# A nanobody against a YxcD family protein

Let us begin with a phenylalanine, a greasy ring set between two arginines in a helix. It belonged to our target, a YxcD family protein from Alicyclobacillus, and the starting nanobody was gathered around it. All the structures here were computed, and the effects on binding are estimates that no experiment has tested.

The target: MFGRNRRDFELSEPDIADACCDFIANRLGCMPQDVLVQLTFSDEDGFGAEITVRGIREKPMQQLDLIDAIQEYVADRDRFRGGDSGVTHVELQFAEHRGVYAIVQFL

The starting nanobody: QVQLQESGGGLVQAGGSLRLSCAASGNTFSIRYMGWYRQAPGKEREFVAGISYGGTDYADSVKGRFTISRDNAKNTVYLQMNSLKPEDTAVYYCAALKYRSPNIYWGQGTQVTVSS

Predicted starting complex, target first:
């Protein structure tokens, strides 16, 4: 499984926010443009996101929700380009100059 | 169920331009991607361009020459094809993918022929 010649790639904070918008919108039955996502990181709580829909605060996303959202985003993008929609591994990262980003590996 | 209707194909000389349109109708809620594939004779259908709420994506062979755009009010996507080459000759298919769907919806296709 590991050791296949597949490249890692990264998702930027805007890409992750976009993935979260679709994740929330499809669960709440609203449009992605109605969803505001603010990614968060702290040493105590790890990664998450504050969610607002049409000005109303919704339940925050936890780290596992972010990972699920990213996996869904990558799978749909890969499928639309004619890909195999393979299994992915996601590592969330934080850097002062970048904010939150993700490293994604196809397995 | 989503129905996709392409238009705008035709015959054009190399270096010319064409604009394709694709209107989506039916149950269009949750469409995450719309875009274009093409299939030349004897070849497999290949990705050309895609558009989502978050942006656009292109096959390397068409970058800088083709532009995808969307009219959200009409559920319609467009493919502006400039600097056309004979190797762009193909049937162009509109494609749509719903959130987490295993299947792409396909239009019936429109012929683009680029003569030298």
């Amino acid at each position: 499984m590991f050791g296949r010649n597949r490249r890692d790639f990264e998702l930027s904070e805007p890409d992750i926010a976009d993935a979260c918008c679709d994740f929330i919108a499809n669960r709440l039955g609203c449009m992605p443009q109605d969803v505001l996502v603010q990614l968060t990181f702290s040493d105590e709580d790890g990664f998450g996101a504050e969610i607002t829909v049409r000005g109303i605060r919704e339940k925050p996303m936890q780290q596992l929700d972010l990972i699920d959202a990213i996996q869904e985003y990558v799978a749909d993008r890969d499928r639309f380009r004619g890909g195999d929609s393979g299994v992915t591994h996601v590592e969330l990262q934080f850097a002062e100059h970048r904010g939150v980003y993700a490293i994604v590996q196809f397995l | 169920q989503v129905q996709l209707q392409e238009s705008g194909g035709g015959l054009v000389q190399a270096g010319g331009s064409l604009r394709l349109s694709c209107a989506a109708s039916g149950n269009t809620f949750s469409i995450r991607y719309m875009g274009w594939y093409r299939q030349a004779p004897g070849k497999e259908r290949e990705f050309v361009a895609g558009i989502s709420y978050g942006g656009t994506d292109y096959a390397d062979s068409v970058k800088g020459r083709f532009t995808i755009s969307r009219d959200n009010a009409k559920n319609t996507v467009y493919l502006q094809m400039n600097s056309l080459k004979p190797e762009d000759t193909a049937v162009y298919y509109c494609a749509a993918l719903k959130y987490r769907s295993p299947n792409i919806y396909w239009g019936q296709g429109t012929q683009v022929t680029v003569s030298s």

Numbering runs sequentially along each chain, without an antibody scheme. That phenylalanine was the target's F80, and against it lay the binder's Y33, Y37, F47, A95 and L97. Nearby, the binder's R32 paired with the target's D22 and D76, and its R100 with E72. This design was our first baseline. Each variant was built on the baseline, the best design so far, and compared with it.

## 1. Y33L and Y99W

With Y33L and Y99W in place, the binder was predicted to fall far short of the baseline. In CDR1, leucine kept the tyrosine's contact with the target's R77 and F80 but lost D76. In CDR3, tryptophan shifted toward the target's M31 and P32, abandoning Y99's hydrogen bonds to R27 and E72. The binder's R100 also lost its salt bridge to E72, so the new packing probably came at too high a polar cost.

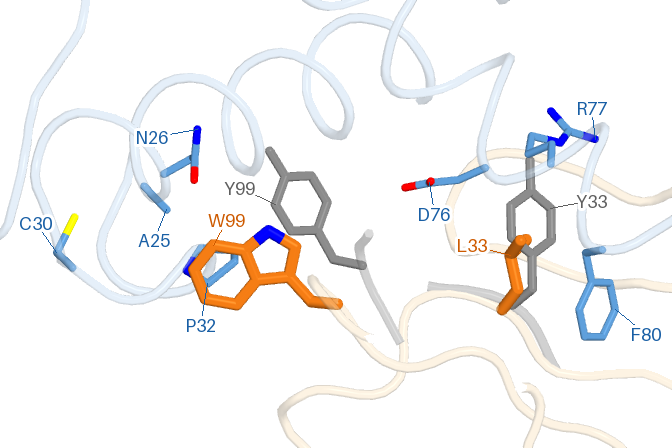
Y99W and Y33L near target N26, P32, D76 and F80, with the old binder laid onto the new pose; old side chains are gray, new ones orange and target residues blue. The close-ups each come from a single predicted structure, whose polar contacts are dashed; some don't hold up in repeat predictions, and the text doesn't count them.

## 2. F29P and Y99T

Following F29P and Y99T, the modeled complex was much less stable. In CDR1, F29 had rested on the target's G29 and M31, whereas proline only grazed M31. Threonine hardly reached the target's N26 and made none of Y99's hydrogen bonds. It offers a hydroxyl, but without the ring that carries it outward. Either shortening could have been responsible.

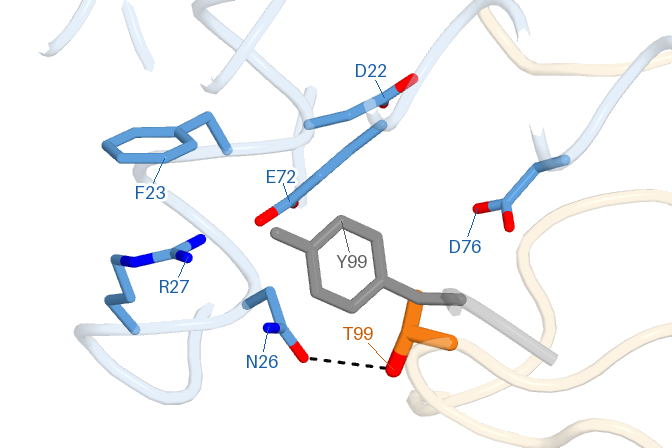
Y99T with target D22, N26, R27 and E72.

## 3. Y53P and S101F

Y53P with S101F probably made a far worse binder, going by the prediction. Proline in CDR2 gave up the tyrosine's contact with the target's Q33, and phenylalanine in CDR3 lost the backbone hydrogen bond to R79. The binder's R32 also parted from D76, suggesting a disturbance that spread beyond the mutated positions.

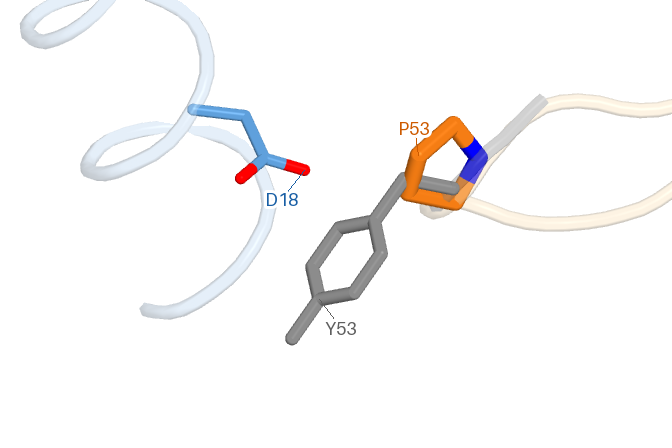
Y53P beside target D18, with the old binder laid onto the new pose.

## 4. Y58D and S101D

Y58D and S101D on the binder sent predicted binding down. Position 58 in CDR2 only brushed the target's R81, before and after, and neither new aspartate paired with an arginine. Meanwhile position 101 lost its backbone bond to the target's R79, and the binder's R32 lost D76. Being near an opposite charge was apparently not enough.

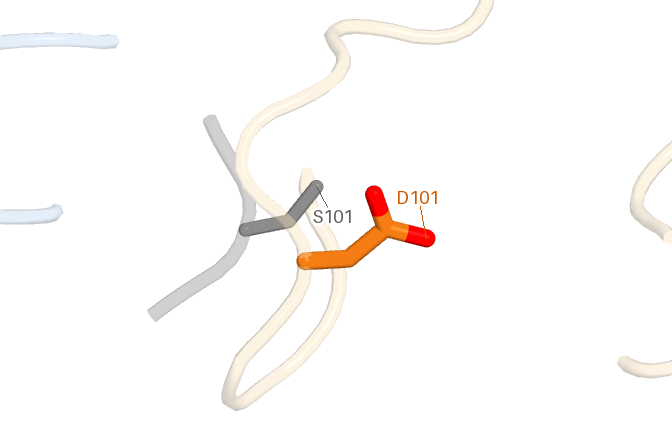
S101D, with the old binder laid onto the new pose and no target residue close enough to draw.

## 5. G35L

The computed verdict on G35L was sharply reduced binding. This CDR1 glycine had lain at the very edge of the target's F80, and with leucine there the binder found no reliable pose. We can infer that the absence of a side chain was useful, perhaps leaving room for the target's ring or the binder residues around it.

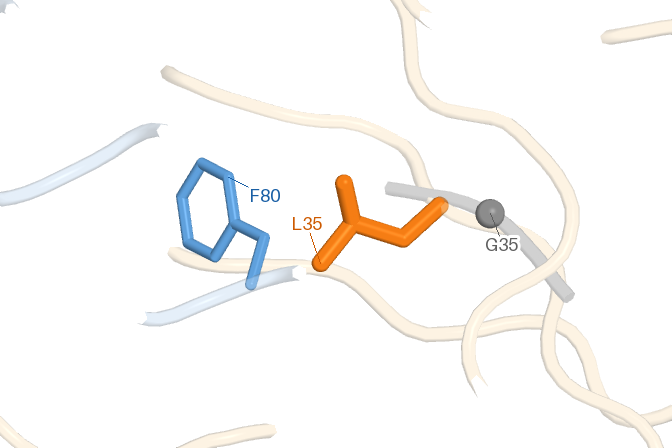
G35L beside target F80.

## 6. Y53L and L97F

Were the binder to take on Y53L and L97F, the expected result would be a large loss of binding. Y53 had touched the target's Q33, while L97 in CDR3 had nestled against D76, R79 and F80. A rigid ring may have crowded that spot, but the variant's placement was too uncertain to tell us what either mutation did.

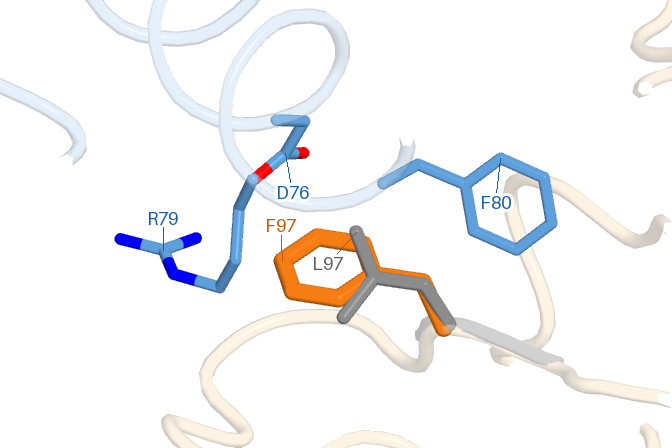
L97F near target D76, R79 and F80, with the variant laid onto the earlier design's pose.

## 7. R32K and R100N

With R32K and R100N in place, the binder underperformed the baseline in the models. Lysine in CDR1 preserved the salt bridges to the target's D22 and D76, though not the contact with Y73. Asparagine in CDR3 bonded to the target's N26 but surrendered R100's salt bridge to E72, and the neighboring Y99 lost its hydrogen bonds to R27 and E72. Those CDR3 losses are plausible culprits, although the mutations were not separated.

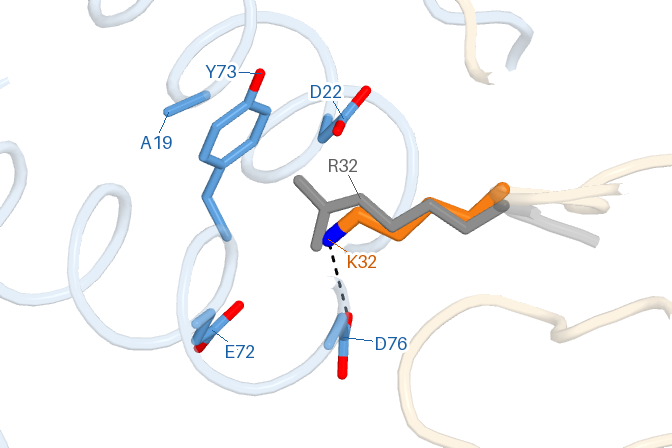
R32K among target D22, Y73 and D76.

## 8. Y33R and R100T

Following Y33R and R100T, the complex was predicted to be far less stable. The first mutation put a positive charge where a ring had lain against the target's D76, R77 and F80, and the second removed E72's salt-bridge partner. Both could hurt, but no dependable pose emerged to show how.

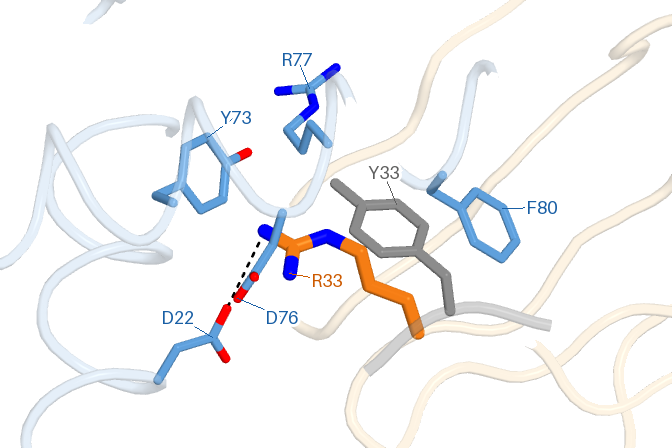
Y33R with target Y73, D76, R77 and F80.

## 9. G54S

G54S was probably a neutral change, by the computed estimate. In CDR2, glycine had scarcely met the target's D18; serine settled against it and hydrogen-bonded to Y73. The contacts looked better, and they do not explain why no gain followed. We kept the baseline.

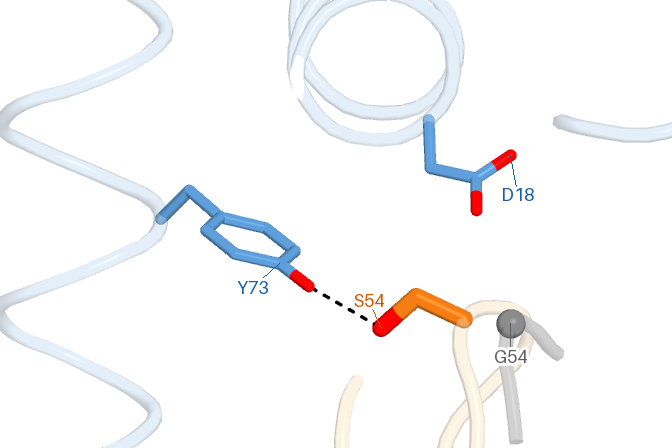
G54S with target D18 and Y73.

## 10. G54Y and A59L

G54Y and A59L on the binder left predicted binding about flat. Tyrosine lay against the target's D18 and D22, hydrogen-bonding to the latter, while position 59 in CDR2 lost its faint touch on R81. The binder's R32 let go of Y73 and D76, so gains and losses may have canceled. The baseline stayed.

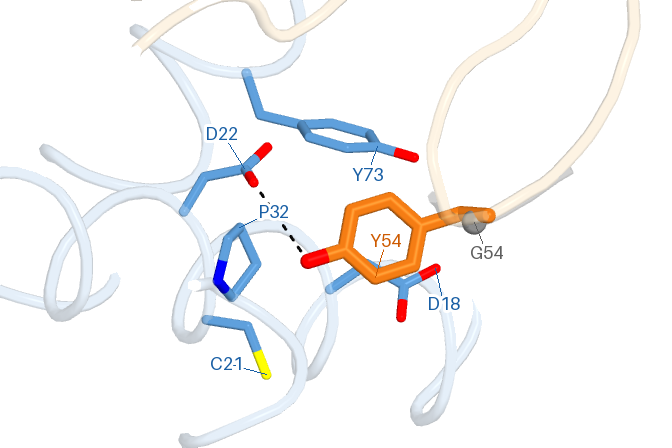
G54Y with target D18, D22, P32 and Y73.

## 11. F29Q and L97Q

The modeled verdict on F29Q with L97Q was greatly reduced binding. Polar amides replaced hydrophobic side chains that had met the target's M31 and F80, respectively, and the binder could no longer be placed with confidence. Losing nonpolar packing is a reasonable explanation, without our knowing which position mattered more.

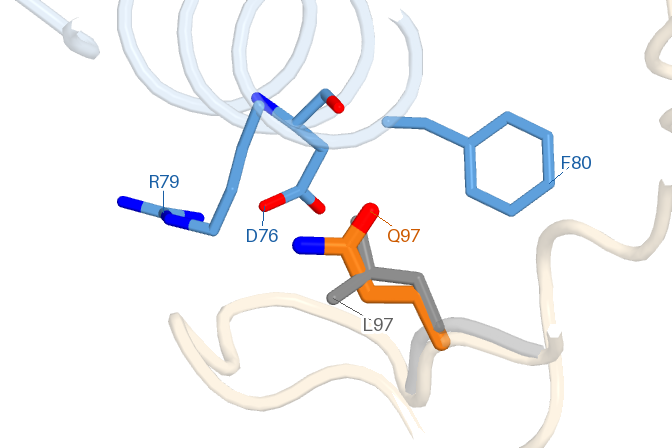
L97Q near target D76, R79 and F80, with the variant laid onto the earlier design's pose.

## 12. G35L and L97Y

Were the binder to carry G35L and L97Y, we would expect a severe loss of binding. Both added bulk beside the target's F80, and no trustworthy pose resulted. Remember that G35L had done this alone, so we learned little about tyrosine at 97 beyond its failure to rescue the design.

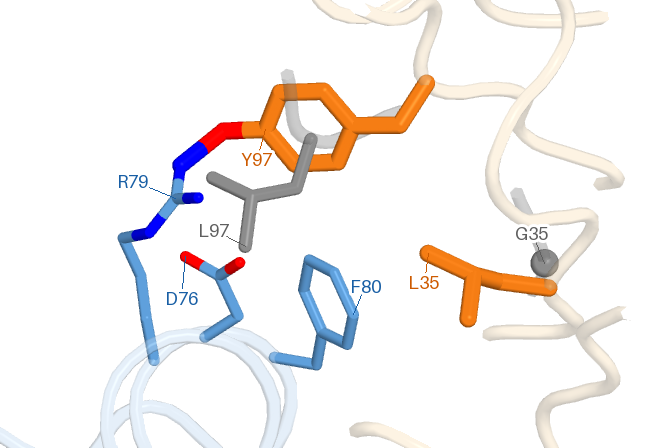
L97Y and G35L with target D76, R79 and F80.

## 13. Y33F and G55M

With Y33F and G55M in place, the binder was predicted to outperform the baseline. Phenylalanine kept the ring's contacts with the target's D76, R77 and F80 and added Y73. In CDR2, where glycine had made no lasting contact, methionine also reached Y73. Together they seem to have built a nonpolar cover over that tyrosine. We cannot divide the credit, and both entered the new baseline.

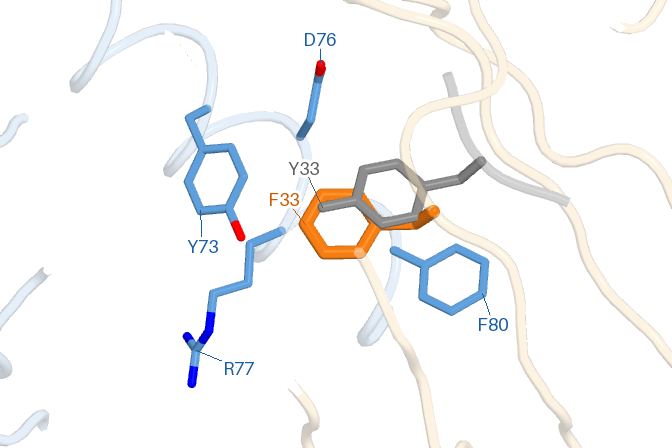
Y33F with target Y73, D76, R77 and F80.

## 14. Y53R and S101G

Following Y53R and S101G, the modeled complex was more stable. By now the binder's Y53 rested on the target's D18; arginine kept that contact and added a salt bridge to D22, a natural fit for this acidic patch. Glycine restored the backbone hydrogen bond to the target's R79, which had lapsed in the baseline, perhaps by letting CDR3 bend more freely. The binder's S52 also bonded to Y73. Both mutations were carried forward.

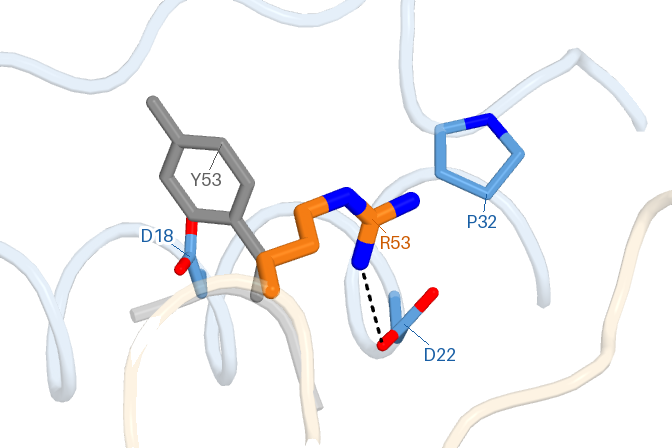
Y53R with target D18, D22 and P32.

## 15. G54S

G54S, on the updated baseline, probably made a better binder according to the models. Where glycine had skimmed the target's D15 and D18, serine packed against those residues and P14, and hydrogen-bonded to D15 and Y73. Notice that this same mutation had been neutral earlier. Now flanked by R53 and M55, the serine may have been better placed to reach D15. It joined the baseline.

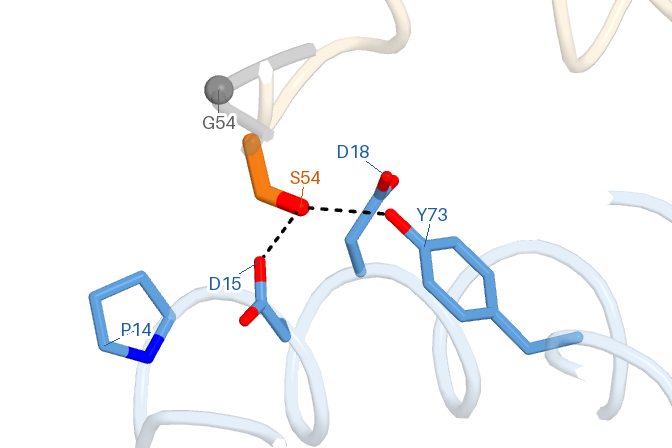
G54S with target P14, D15, D18 and Y73.

## 16. R32Y and A96V

R32Y and A96V on the binder drove predicted binding far down. Tyrosine still lay against the target's D22, Y73 and D76, but lacked arginine's salt bridges and its hydrogen bonds to the backbone of A19 and E72. The binder's R53 lost its pairing with D22 too. Position 96 in CDR3 remained marginal to F80, so the missing charge is the likelier explanation.

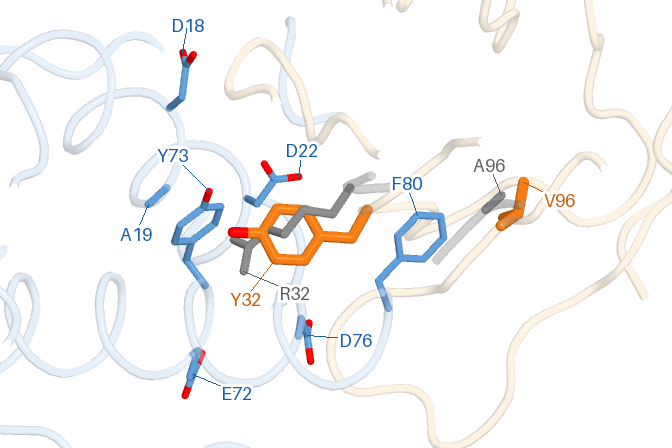
R32Y and A96V with target D22, Y73, D76 and F80.

## 17. R32N and F33I

The computed verdict on R32N with F33I was much weaker binding. Short, neutral asparagine managed only a hydrogen bond to the target's D76, where arginine had spanned D22 and D76. Isoleucine retained the target's D76, R77 and F80 but missed Y73, and the binder's S54 lost its packing on P14, D15 and D18. Reach seems to have been lacking at both mutated positions.

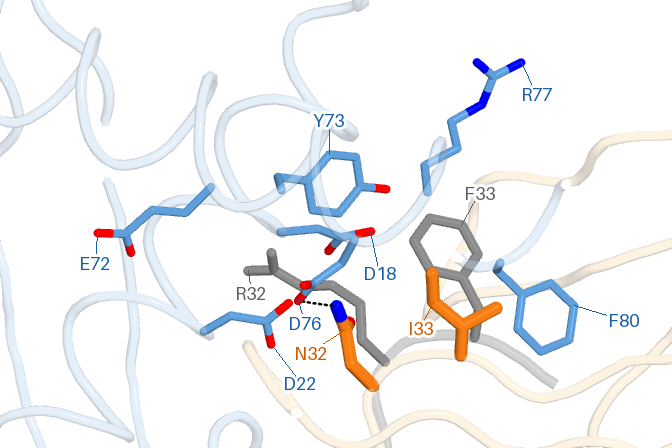
R32N and F33I with target D22, Y73, D76 and F80.

## 18. R32Y and K98R

Were the binder to adopt R32Y and K98R, the predicted result would be a steep loss of binding. This time tyrosine turned toward the target's P32 and N26, leaving Y73 and D76. Position 98 in CDR3 stayed at the fringe of D76, so its arginine did not replace the lost salt bridges. R32Y had now fared badly with two different partners, which pointed toward position 32.

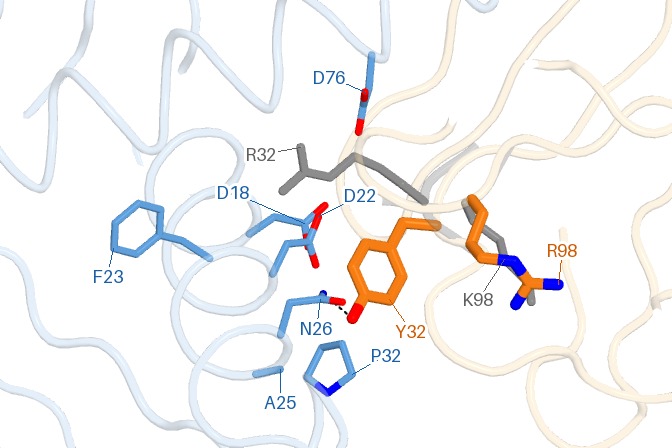
R32Y and K98R with target D22, N26, P32 and D76.

## 19. L97R

With L97R in place, the binder was predicted to underperform the baseline. Arginine kept leucine's contacts with the target's D76, R79 and F80 and even gained a salt bridge to D76. But it brought positive charge close to R79, and the binder's R32 lost its bonds to the backbone of A19 and E72. Those costs presumably outweighed the new pairing.

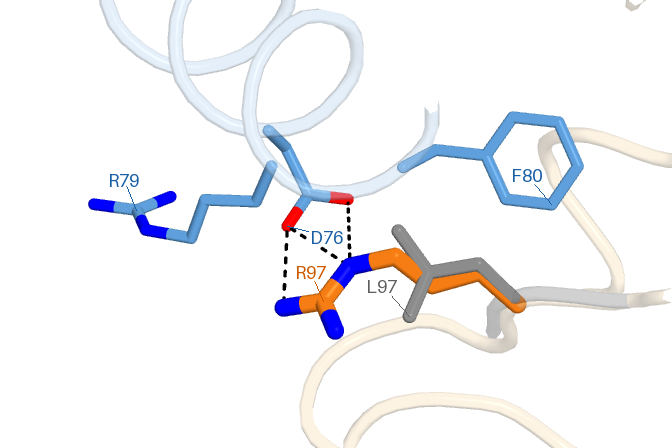
L97R with target D76, R79 and F80, with the old binder laid onto the new pose.

## What this target wants

The best design was variant 15, carrying Y33F, Y53R, G54S, G55M and S101G. It was predicted to bind far better than the start, with a confidently modeled interface.

Its sequence: QVQLQESGGGLVQAGGSLRLSCAASGNTFSIRFMGWYRQAPGKEREFVAGISRSMTDYADSVKGRFTISRDNAKNTVYLQMNSLKPEDTAVYYCAALKYRGPNIYWGQGTQVTVSS

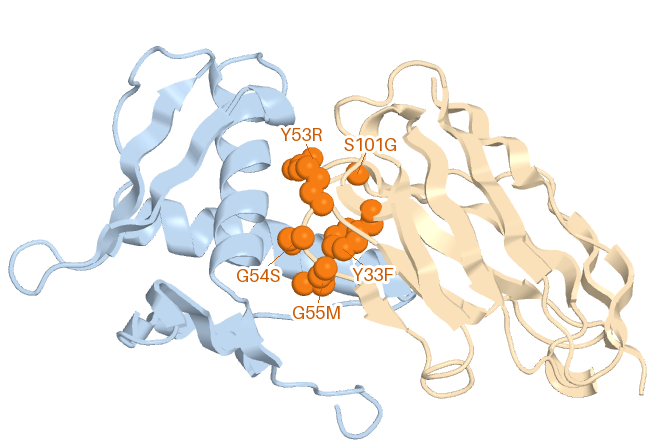
The final complex, with the target pale blue, the binder pale orange and the side chains that differ from the start as orange spheres.

So let us return to the target's F80. The predictions favored surrounding it with the binder's F33, Y37, F47, A95 and L97, with glycine at 35 and Y37 bonding to the target's backbone. The framework residues Y37 and F47 were never varied, nor was A95, so their case rested on contacts alone.

Toward the target's acidic residues, the models favored long, positive side chains: R32 for D22 and D76, R53 for D18 and D22, and R100 for E72. Around the target's Y73, they favored packing from F33 and M55 and hydrogen bonds from S52 and S54, with S54 helping only in the later design. At the edges, the binder's F29 met M31, Y99 reached E72, D57 paired with R77 and R81, and G101 offered its backbone to R79. Much of this evidence came from paired mutations.

The predictions argued against bulk at binder position 35, a positive charge at 97 and a neutral residue at 32, and, less directly, against giving up the rings at 29, 33 and 99. Above all, they favored adding contacts while leaving the existing polar network and the packing around F80 intact.